# Nanobody replacements against the phage tail assembly chaperone TAC

A glutamine on a helix of the target stood at the centre of this site, hydrogen bonding to the backbone of each of the starting nanobody's binding loops. The target was the phage tail assembly chaperone protein (TAC) from Eubacteriales.

Target sequence: MNKTFQWNGEKFYFSALEAETTRKFIPEATKTAKALEDYEKDVVGVGNLLSADDIIAECKIIDAFLDTILGEGAVEKMFKGYDLGERVAATQKLTHLNNAQVKEYGETASKGLFA

Starting nanobody: EVQLVESGGGVVQPGRSLRLSCAASGFNFSFYYMHWVRQAPGKGLEWIGNIDATGTTEYNPSLKSLVTISRDDSTNTLYLQMNSLRAEDTAIYYCARGNIFIGGDYIEPFPYWGKGTLVTVSS

Here is the predicted structure of the unmutated complex.
């Protein structure tokens, strides 16, 4: 099972099946996604483009999630500036790793490796 | 305001292929998971699959060999390619905007989806 999340050459431990990760990942991701959607509804939802300040604000919302999941200071290592698209992509890659680890465990358990 | 408009449905013969389109507006399309869902007559909703901002797809295992989801971020358009269509694929097909972060059917119901496009597979 791959327990390493990587972004821009930086490596972080990540284990979807640890109790603390299981407790945090989905609730924190859901809360963060709602915060971003709420922020954008009054801008993009009414036809306006995100300003530079809007981009920075949304980046900071995502940064709080990533530091919560990967450890304080992770964002400082991962990113050099405020690029919202990069943060969305990194977060989606982390979600794919979580899902892959859960799937791999389910396949291992179903093959009877614990028998 | 979020708008999703499906098109490309119609009557097709069994064994043929069909590509559906979904035009999106009112949100930053390139950042969102986008999904396809269908509903056959008298049945519940069936999730087909999703695609994320990087182009990575996830499919309902029962449909994986028959469908391909793609997106064109320059035109804000989501696509569903369906091959080897069967009578059981007759349904209304909807596109839906997912979450920025979480794919799959974890977050249901989808708060934004279109009115659908009807596909009828008939001799």
């Amino acid at each position: 099972m791959n327990k390493t999340f990587q972004w821009n050459g930086e490596k972080f431990y990540f284990s979807a099946l640890e109790a603390e990760t299981t407790r945090k990942f989905i609730p924190e991701a859901t809360k963060t996604a709602k915060a971003l959607e709420d922020y954008e509804k009054d801008v993009v939802g009414v036809g306006n483009l995100l300003s530079a300040d809007d981009i920075i604000a949304e980046c900071k919302i995502i940064d709080a999630f990533l530091d919560t999941i990967l450890g304080e200071g992770a964002v400082e290592k991962m990113f050099k500036g405020y690029d919202l698209g990069e943060r969305v992509a990194a977060t989606q890659k982390l979600t794919h790793l979580n899902n892959a680890q859960v799937k791999e465990y389910g396949e291992t358990a179903s093959k009877g490796l614990f028998a | 305001e979020v708008q999703l408009v499906e098109s490309g449905g119609g009557v097709v013969q069994p064994g043929r292929s069909l590509r559906l389109s979904c035009a999106a507006s009112g949100f930053n399309f390139s950042f969102y998971y986008m999904h396809w869902v269908r509903q056959a007559p008298g049945k519940g909703l069936e999730w087909i699959g999703n695609i994320d901002a990087t182009g990575t797809t996830e499919y309902n295992p029962s449909l994986k060999s028959l469908v391909t989801i793609s997106r064109d971020d320059s035109t804000n358009t989501l696509y569903l390619q369906m091959n080897s269509l069967r009578a059981e694929d007759t349904a209304i097909y909807y596109c839906a905007r997912g979450n920025i972060f979480i794919g799959g059917d974890y977050i249901e119901p989808f708060p934004y989806w279109g009115k659908g496009t009807l596909v009828t597979v008939s001799s």

That glutamine, Gln92, had the target's His96 nearby, along with a hydrophobic patch around Ala29 and Leu36 and an acidic stretch at Glu37 and Glu40. All structures and binding changes here were computed predictions, not measurements. Numbering is sequential along each chain and follows no antibody scheme.

## D52S

The binder's Asp52, in CDR2, hydrogen bonded to target His96. With serine there, predicted engagement was impaired. The variant could not be placed reliably, so the idea that serine was too short to keep the bond remained an inference.

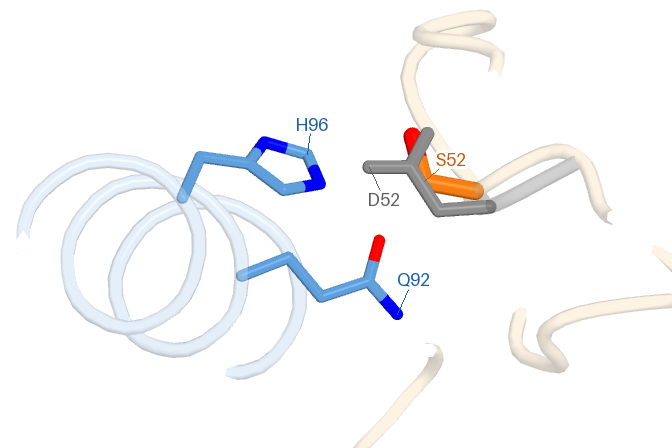
D52S is shown with the old side chain in gray, the new one in orange, and target Gln92 and His96 in blue. Dashes in these pictures mark polar contacts in a single prediction; the description keeps to bonds found in a majority of the models.

## Y33F + P111D

Tyr33 in CDR1 rested against target Gln92, while Pro111 in CDR3 had no lasting contact. The computed verdict was improvement, and this became the working design.

The pose shifted, and Phe33 reached target Thr95 and His96 as well as Gln92. Binder Asp111 sat near the like charge of target Glu37. Removing the ring's hydroxyl therefore seemed the likelier benefit, though neither replacement was tested alone.

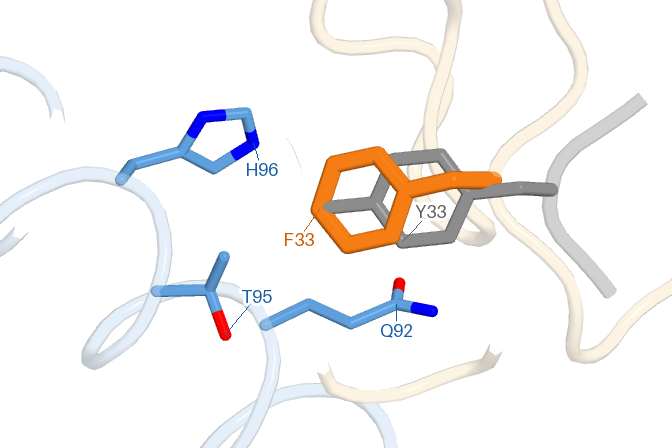
Y33F is shown beside target Gln92, Thr95 and His96.

## N28R + F101M

Asn28 in CDR1 had no regular partner. Phe101 in CDR3 lay in the target's hydrophobic patch, its backbone bonded to Thr95. The pair was expected to raise affinity greatly, and both replacements were carried forward.

Arg28 formed salt bridges with target Glu40 and Glu58 and a backbone hydrogen bond to Glu40. Met101 kept the Thr95 bond and traded target Leu36 and Ile62 for Phe65. Charge pairing and a more flexible hydrophobic side chain could both have helped.

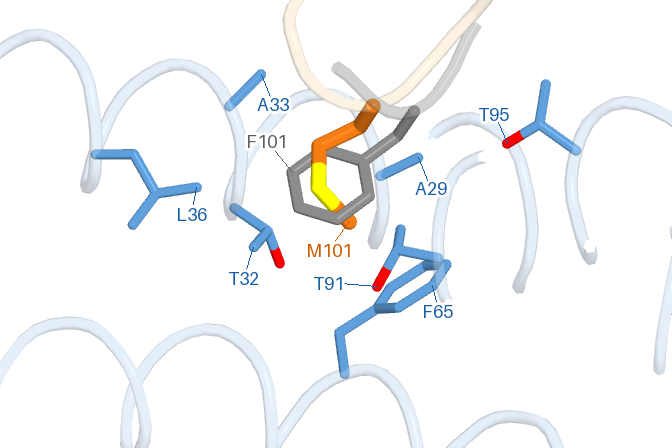
F101M is shown among target Ala29, Thr32, Ala33, Leu36, Phe65, Thr91 and Thr95.

## R28T + M101F

The binder's Arg28 bridged the target's glutamates, and Met101 occupied the hydrophobic patch. Against the working design, the modelled effect of replacing both was a large reduction in binding.

Thr28 only grazed target Glu40 and Val44, whereas Phe101 still contacted the patch broadly. The lost salt bridges were thus the more plausible cause.

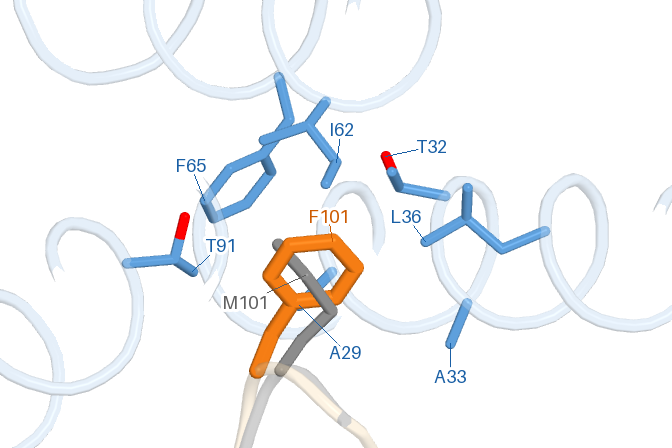
M101F is shown among target Ala29, Leu36, Ile62 and Phe65.

## F33T + M101Q

Binder Phe33 lay against target Gln92, Thr95 and His96, and binder Met101 against the hydrophobic patch. With these replacements, the prediction was much looser binding.

No dependable pose emerged. Both changes put polar groups where nonpolar ones had packed, and either could have been responsible.

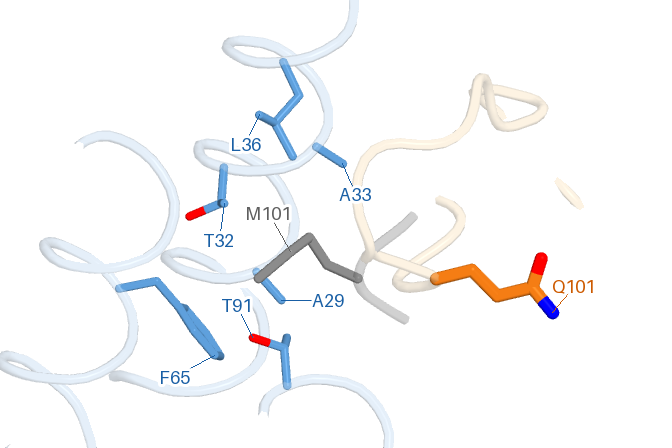
M101Q is shown with target Ala29, Ala33, Phe65 and Thr91.

## F33E + T56D

The binder's Phe33 and its CDR2 residue Thr56 both touched target His96. Of the working design and this variant, the better predicted binder was the working design, by far.

In a shifted pose, Glu33 hydrogen bonded to target His96 and Asp56 paired with target Lys93, but binder Arg28 lost its bridge to target Glu58. The new polar contacts apparently did not repay the lost ring and the displacement.

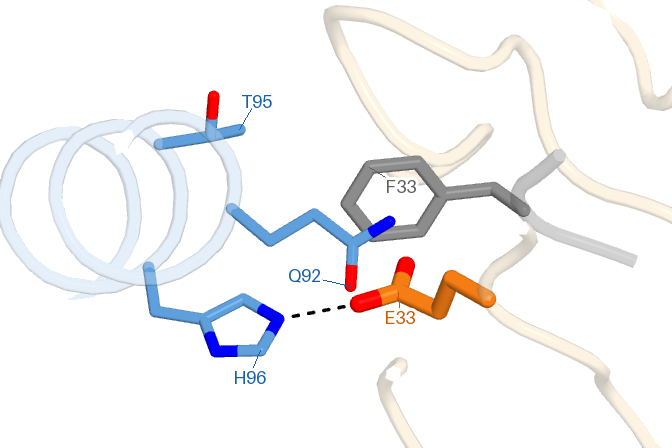
F33E is shown beside target Gln92, Thr95 and His96.

## R28Y

Binder Arg28 paired with target Glu40 and Glu58. Tyrosine in its place was expected to lower affinity.

The ring leaned on target Glu40 and Leu50, and the residue hydrogen bonded to the backbone of target Asn48. Neutral contacts seemed a poor substitute for positive charge on this acidic surface.

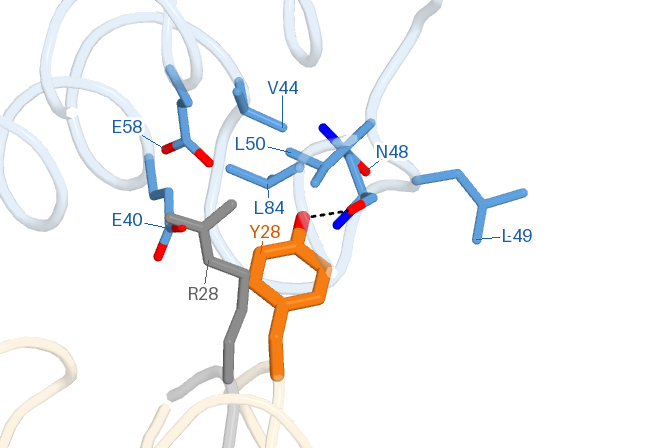
R28Y is shown with target Glu40, Asn48, Leu50 and Glu58.

## Y32K + G103L

Tyr32 in CDR1 brushed target Glu37, Glu40 and Gln92, and Gly103 in CDR3 skimmed target Thr95 and Asn99. With both replaced, predicted engagement was severely impaired.

Lys32 found no stable partner despite the nearby acids. Leu103 settled on target Thr95, while binder Arg28 lost its bridge to target Glu58. Either losing the ring or enlarging the glycine may have unsettled the fit.

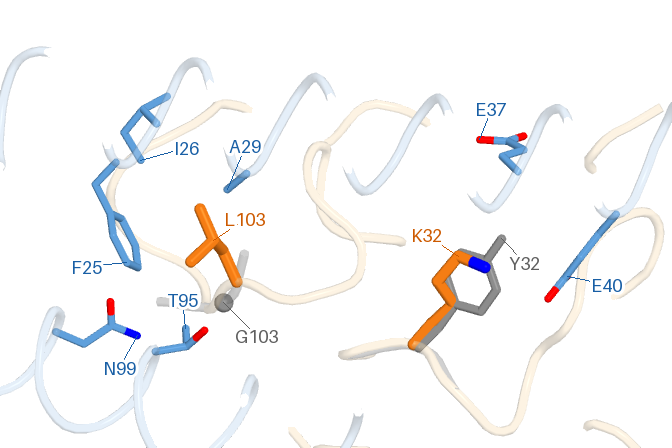
Y32K + G103L is shown with target Glu37, Glu40, Thr95 and Asn99.

## T54A + I102P

Thr54 in CDR2 touched target Ala89, and Ile102 in CDR3 covered target Ile26, Ala29 and Thr30. The computed verdict was a large impairment.

The pose moved, Ala54 lost target Ala89, and Pro102 instead met target Phe25, Phe65, Thr91 and Thr95. Binder Met101 lost its backbone bond to Thr95, perhaps because the neighbouring proline constrained the loop.

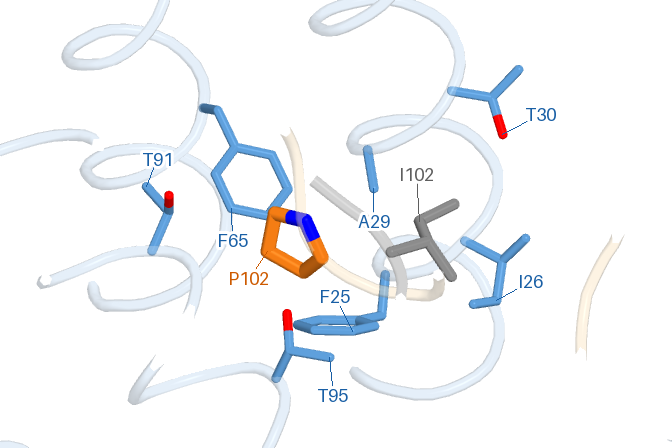
I102P is shown among target Phe25, Ile26, Ala29, Thr30, Phe65, Thr91 and Thr95.

## I100L

Ile100 in CDR3 touched target Leu36, its backbone bonded to target Gln92. Leucine there was expected to reduce affinity.

Leu100 kept these contacts, so they did not explain the result. Elsewhere, binder Arg28 lost its packing and backbone bond to target Glu40, suggesting that the altered branching had effects beyond its own loop.

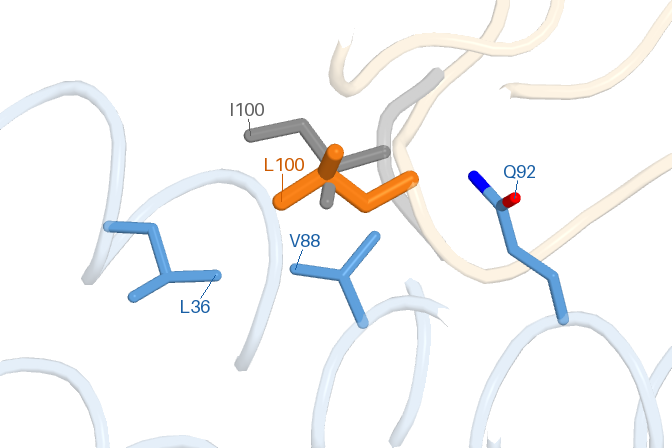
I100L is shown beside target Leu36, Val88 and Gln92.

## Y32E + G103D

Binder Tyr32 lightly touched the target's acidic stretch, and binder Gly103 lay near target Thr95 and Asn99. Relative to the working design, the modelled effect was a steep reduction in binding.

The variant had no trustworthy pose. Repulsion from target Glu37 and Glu40 was plausible, as was a cost for replacing glycine.

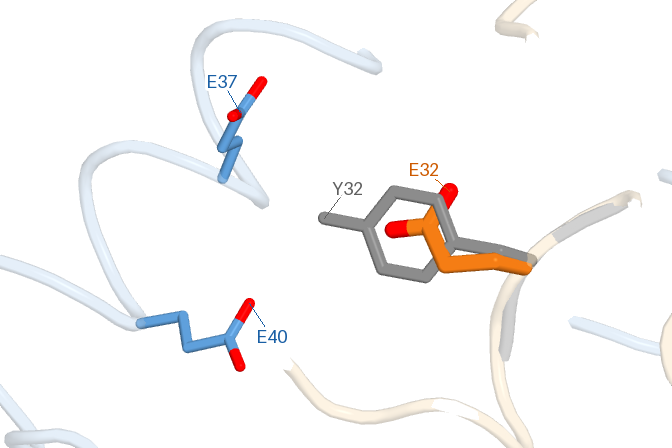
Y32E, laid onto the earlier design's pose, is shown with target Glu37 and Glu40.

## P109R

Pro109 in CDR3 made no consistent contact with the target. With arginine there, the prediction was tighter binding, and the variant became the working design.

Arg109 merely grazed target Ile26 and Thr30, which hardly explained the gain. Binder Arg28 gained packing against target Val44, and binder Tyr32 against target Glu40. Removing the proline may have let the loops settle better.

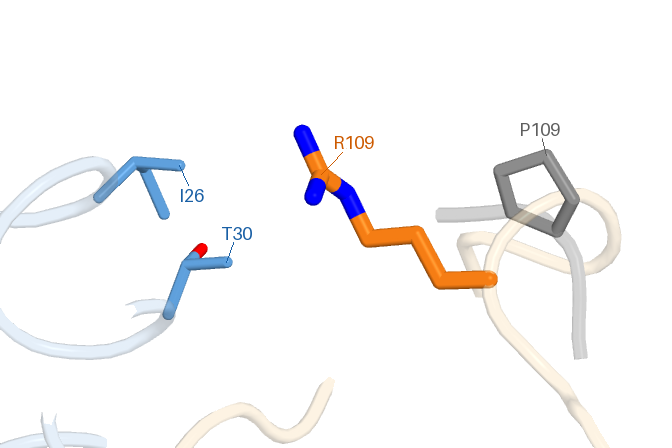
P109R is shown near target Ile26 and Thr30.

## R28N + F33Y

Binder Arg28 engaged target Glu40, Val44 and Glu58, and binder Phe33 rested on target Gln92 and His96. Between this double reversion and the working design, the prediction strongly favored the working design.

Asn28 held no lasting contact, and Tyr33 kept target Gln92 but lost His96. The interface was probably weakened in both places.

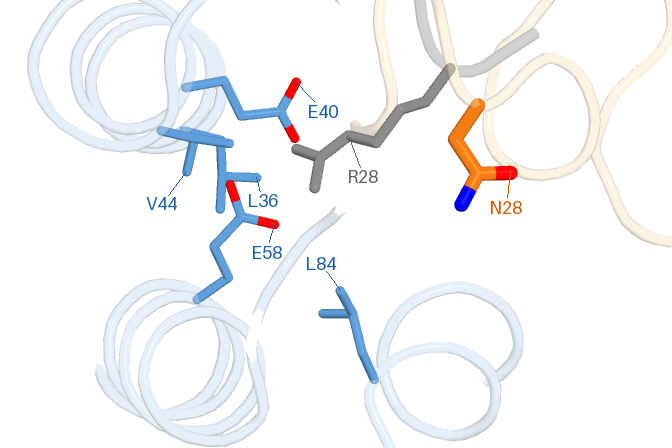
R28N is shown with target Leu36, Glu40, Val44, Glu58 and Leu84.

## R28N

This design replaced only binder Arg28, the partner of target Glu40 and Glu58. Predicted engagement was impaired.

Asn28 again found no partner, and binder Tyr32 lost its hold on target Glu40. This isolated a contribution from arginine. Because the loss was smaller than with F33Y added, it also supported phenylalanine at binder position 33.

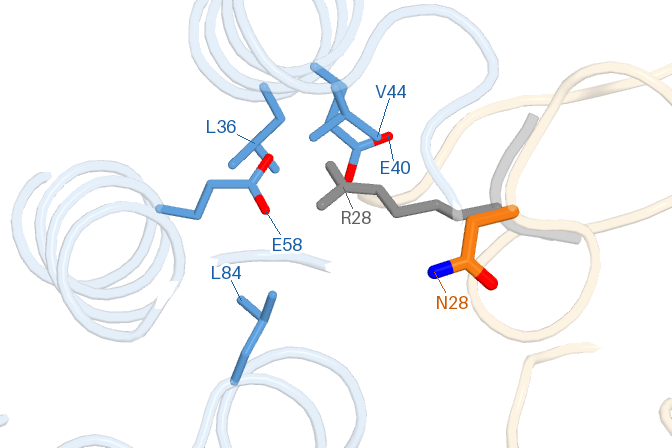
R28N is shown beside target Glu40, Val44 and Glu58.

## R28S + I102V

Binder Arg28 held the target's glutamates, and binder Ile102 lay on target Ala29 and Thr30. The computed verdict on shortening both was impairment.

Ser28 hydrogen bonded to target Glu40 but offered no charge, and Val102 only brushed target Ala29 and Thr95. Lost salt bridges and thinner packing could each have contributed.

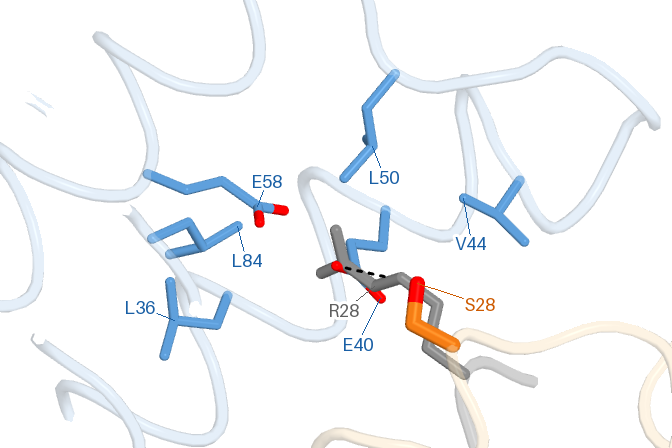
R28S is shown with target Glu40, Val44, Leu50 and Glu58.

## E58K + R109Y

The binder's own Glu58, in CDR2, touched target His96, while its Arg109 skimmed target Ile26 and Thr30. These replacements were expected to lower affinity.

Lys58 still met target His96, and Tyr109 grazed target Leu113. The pose shifted and binder Arg28 lost its bridge to target Glu58, so the cost may have been indirect.

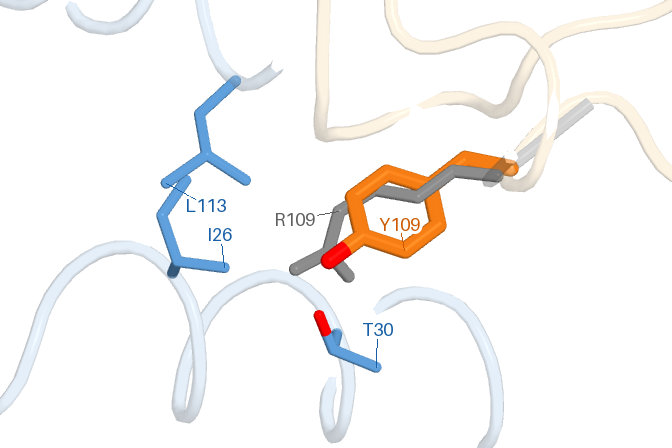
R109Y is shown with target Ile26, Thr30 and Leu113.

## F31L

Phe31 in CDR1 lay against target Leu84 and Val88, its backbone bonded to target Gln92. The modelled effect of leucine was about neutral, and the working design stayed unchanged.

Leu31 lost the packing but kept the hydrogen bond, suggesting that the backbone mattered more here than the ring.

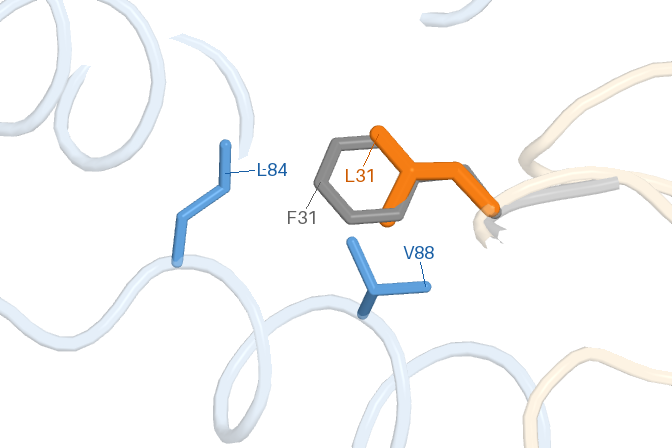
F31L is shown beside target Leu84 and Val88.

## N99S + G103H

In CDR3, the binder's Asn99 lightly touched target Ala33 and Glu37, and Gly103 brushed the target's Thr95 and Asn99. With both replaced, the prediction was much looser binding.

Ser99 made only faint contact. His103 pressed against target Thr95 and Asn99, while binder Arg28 lost its bridge to target Glu58. As with G103L, added bulk may have disturbed the fit, although position 103 was never changed alone.

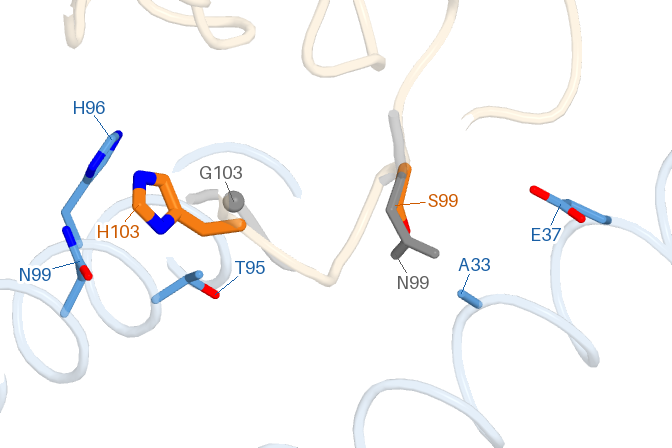
N99S + G103H is shown with target Ala33, Glu37, Thr95, His96 and Asn99.

## The resulting nanobody

The best design carried N28R + Y33F + F101M + P109R + P111D. It was predicted to bind far better than the start, with a confidently modelled interface.

Final sequence: EVQLVESGGGVVQPGRSLRLSCAASGFRFSFYFMHWVRQAPGKGLEWIGNIDATGTTEYNPSLKSLVTISRDDSTNTLYLQMNSLRAEDTAIYYCARGNIMIGGDYIERFDYWGKGTLVTVSS

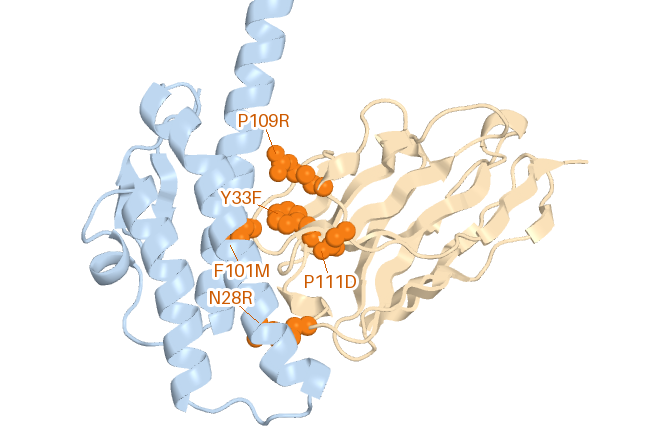
The whole final complex is shown with the target in pale blue, the binder in pale orange, and side chains that differ from the start as orange spheres.

## What this target wants from a binder

The predictions favored arginine at binder position 28, long and positive enough to pair with target Glu40 and Glu58, and phenylalanine at position 33 against target Gln92 and His96. They favored a hydrophobic CDR3 run of Ile100, Met101 and Ile102 over the patch around target Ala29, although methionine's own contribution was never isolated. Backbone hydrogen bonds to target Gln92 and Thr95 accompanied that packing. Aspartate was preferred to serine at binder position 52 and arginine to proline at 109, while position 31 tolerated leucine.

The predictions disfavored the neutral residues tried at binder position 28, and even leucine at 100. On the weaker evidence of paired replacements, they also argued against polar side chains at 33 and 101, charges at 32, proline or valine at 102, and replacing the binder's Gly103. New contacts were generally a poor trade when they came with a weaker modelled hold of Arg28 on the target's glutamates.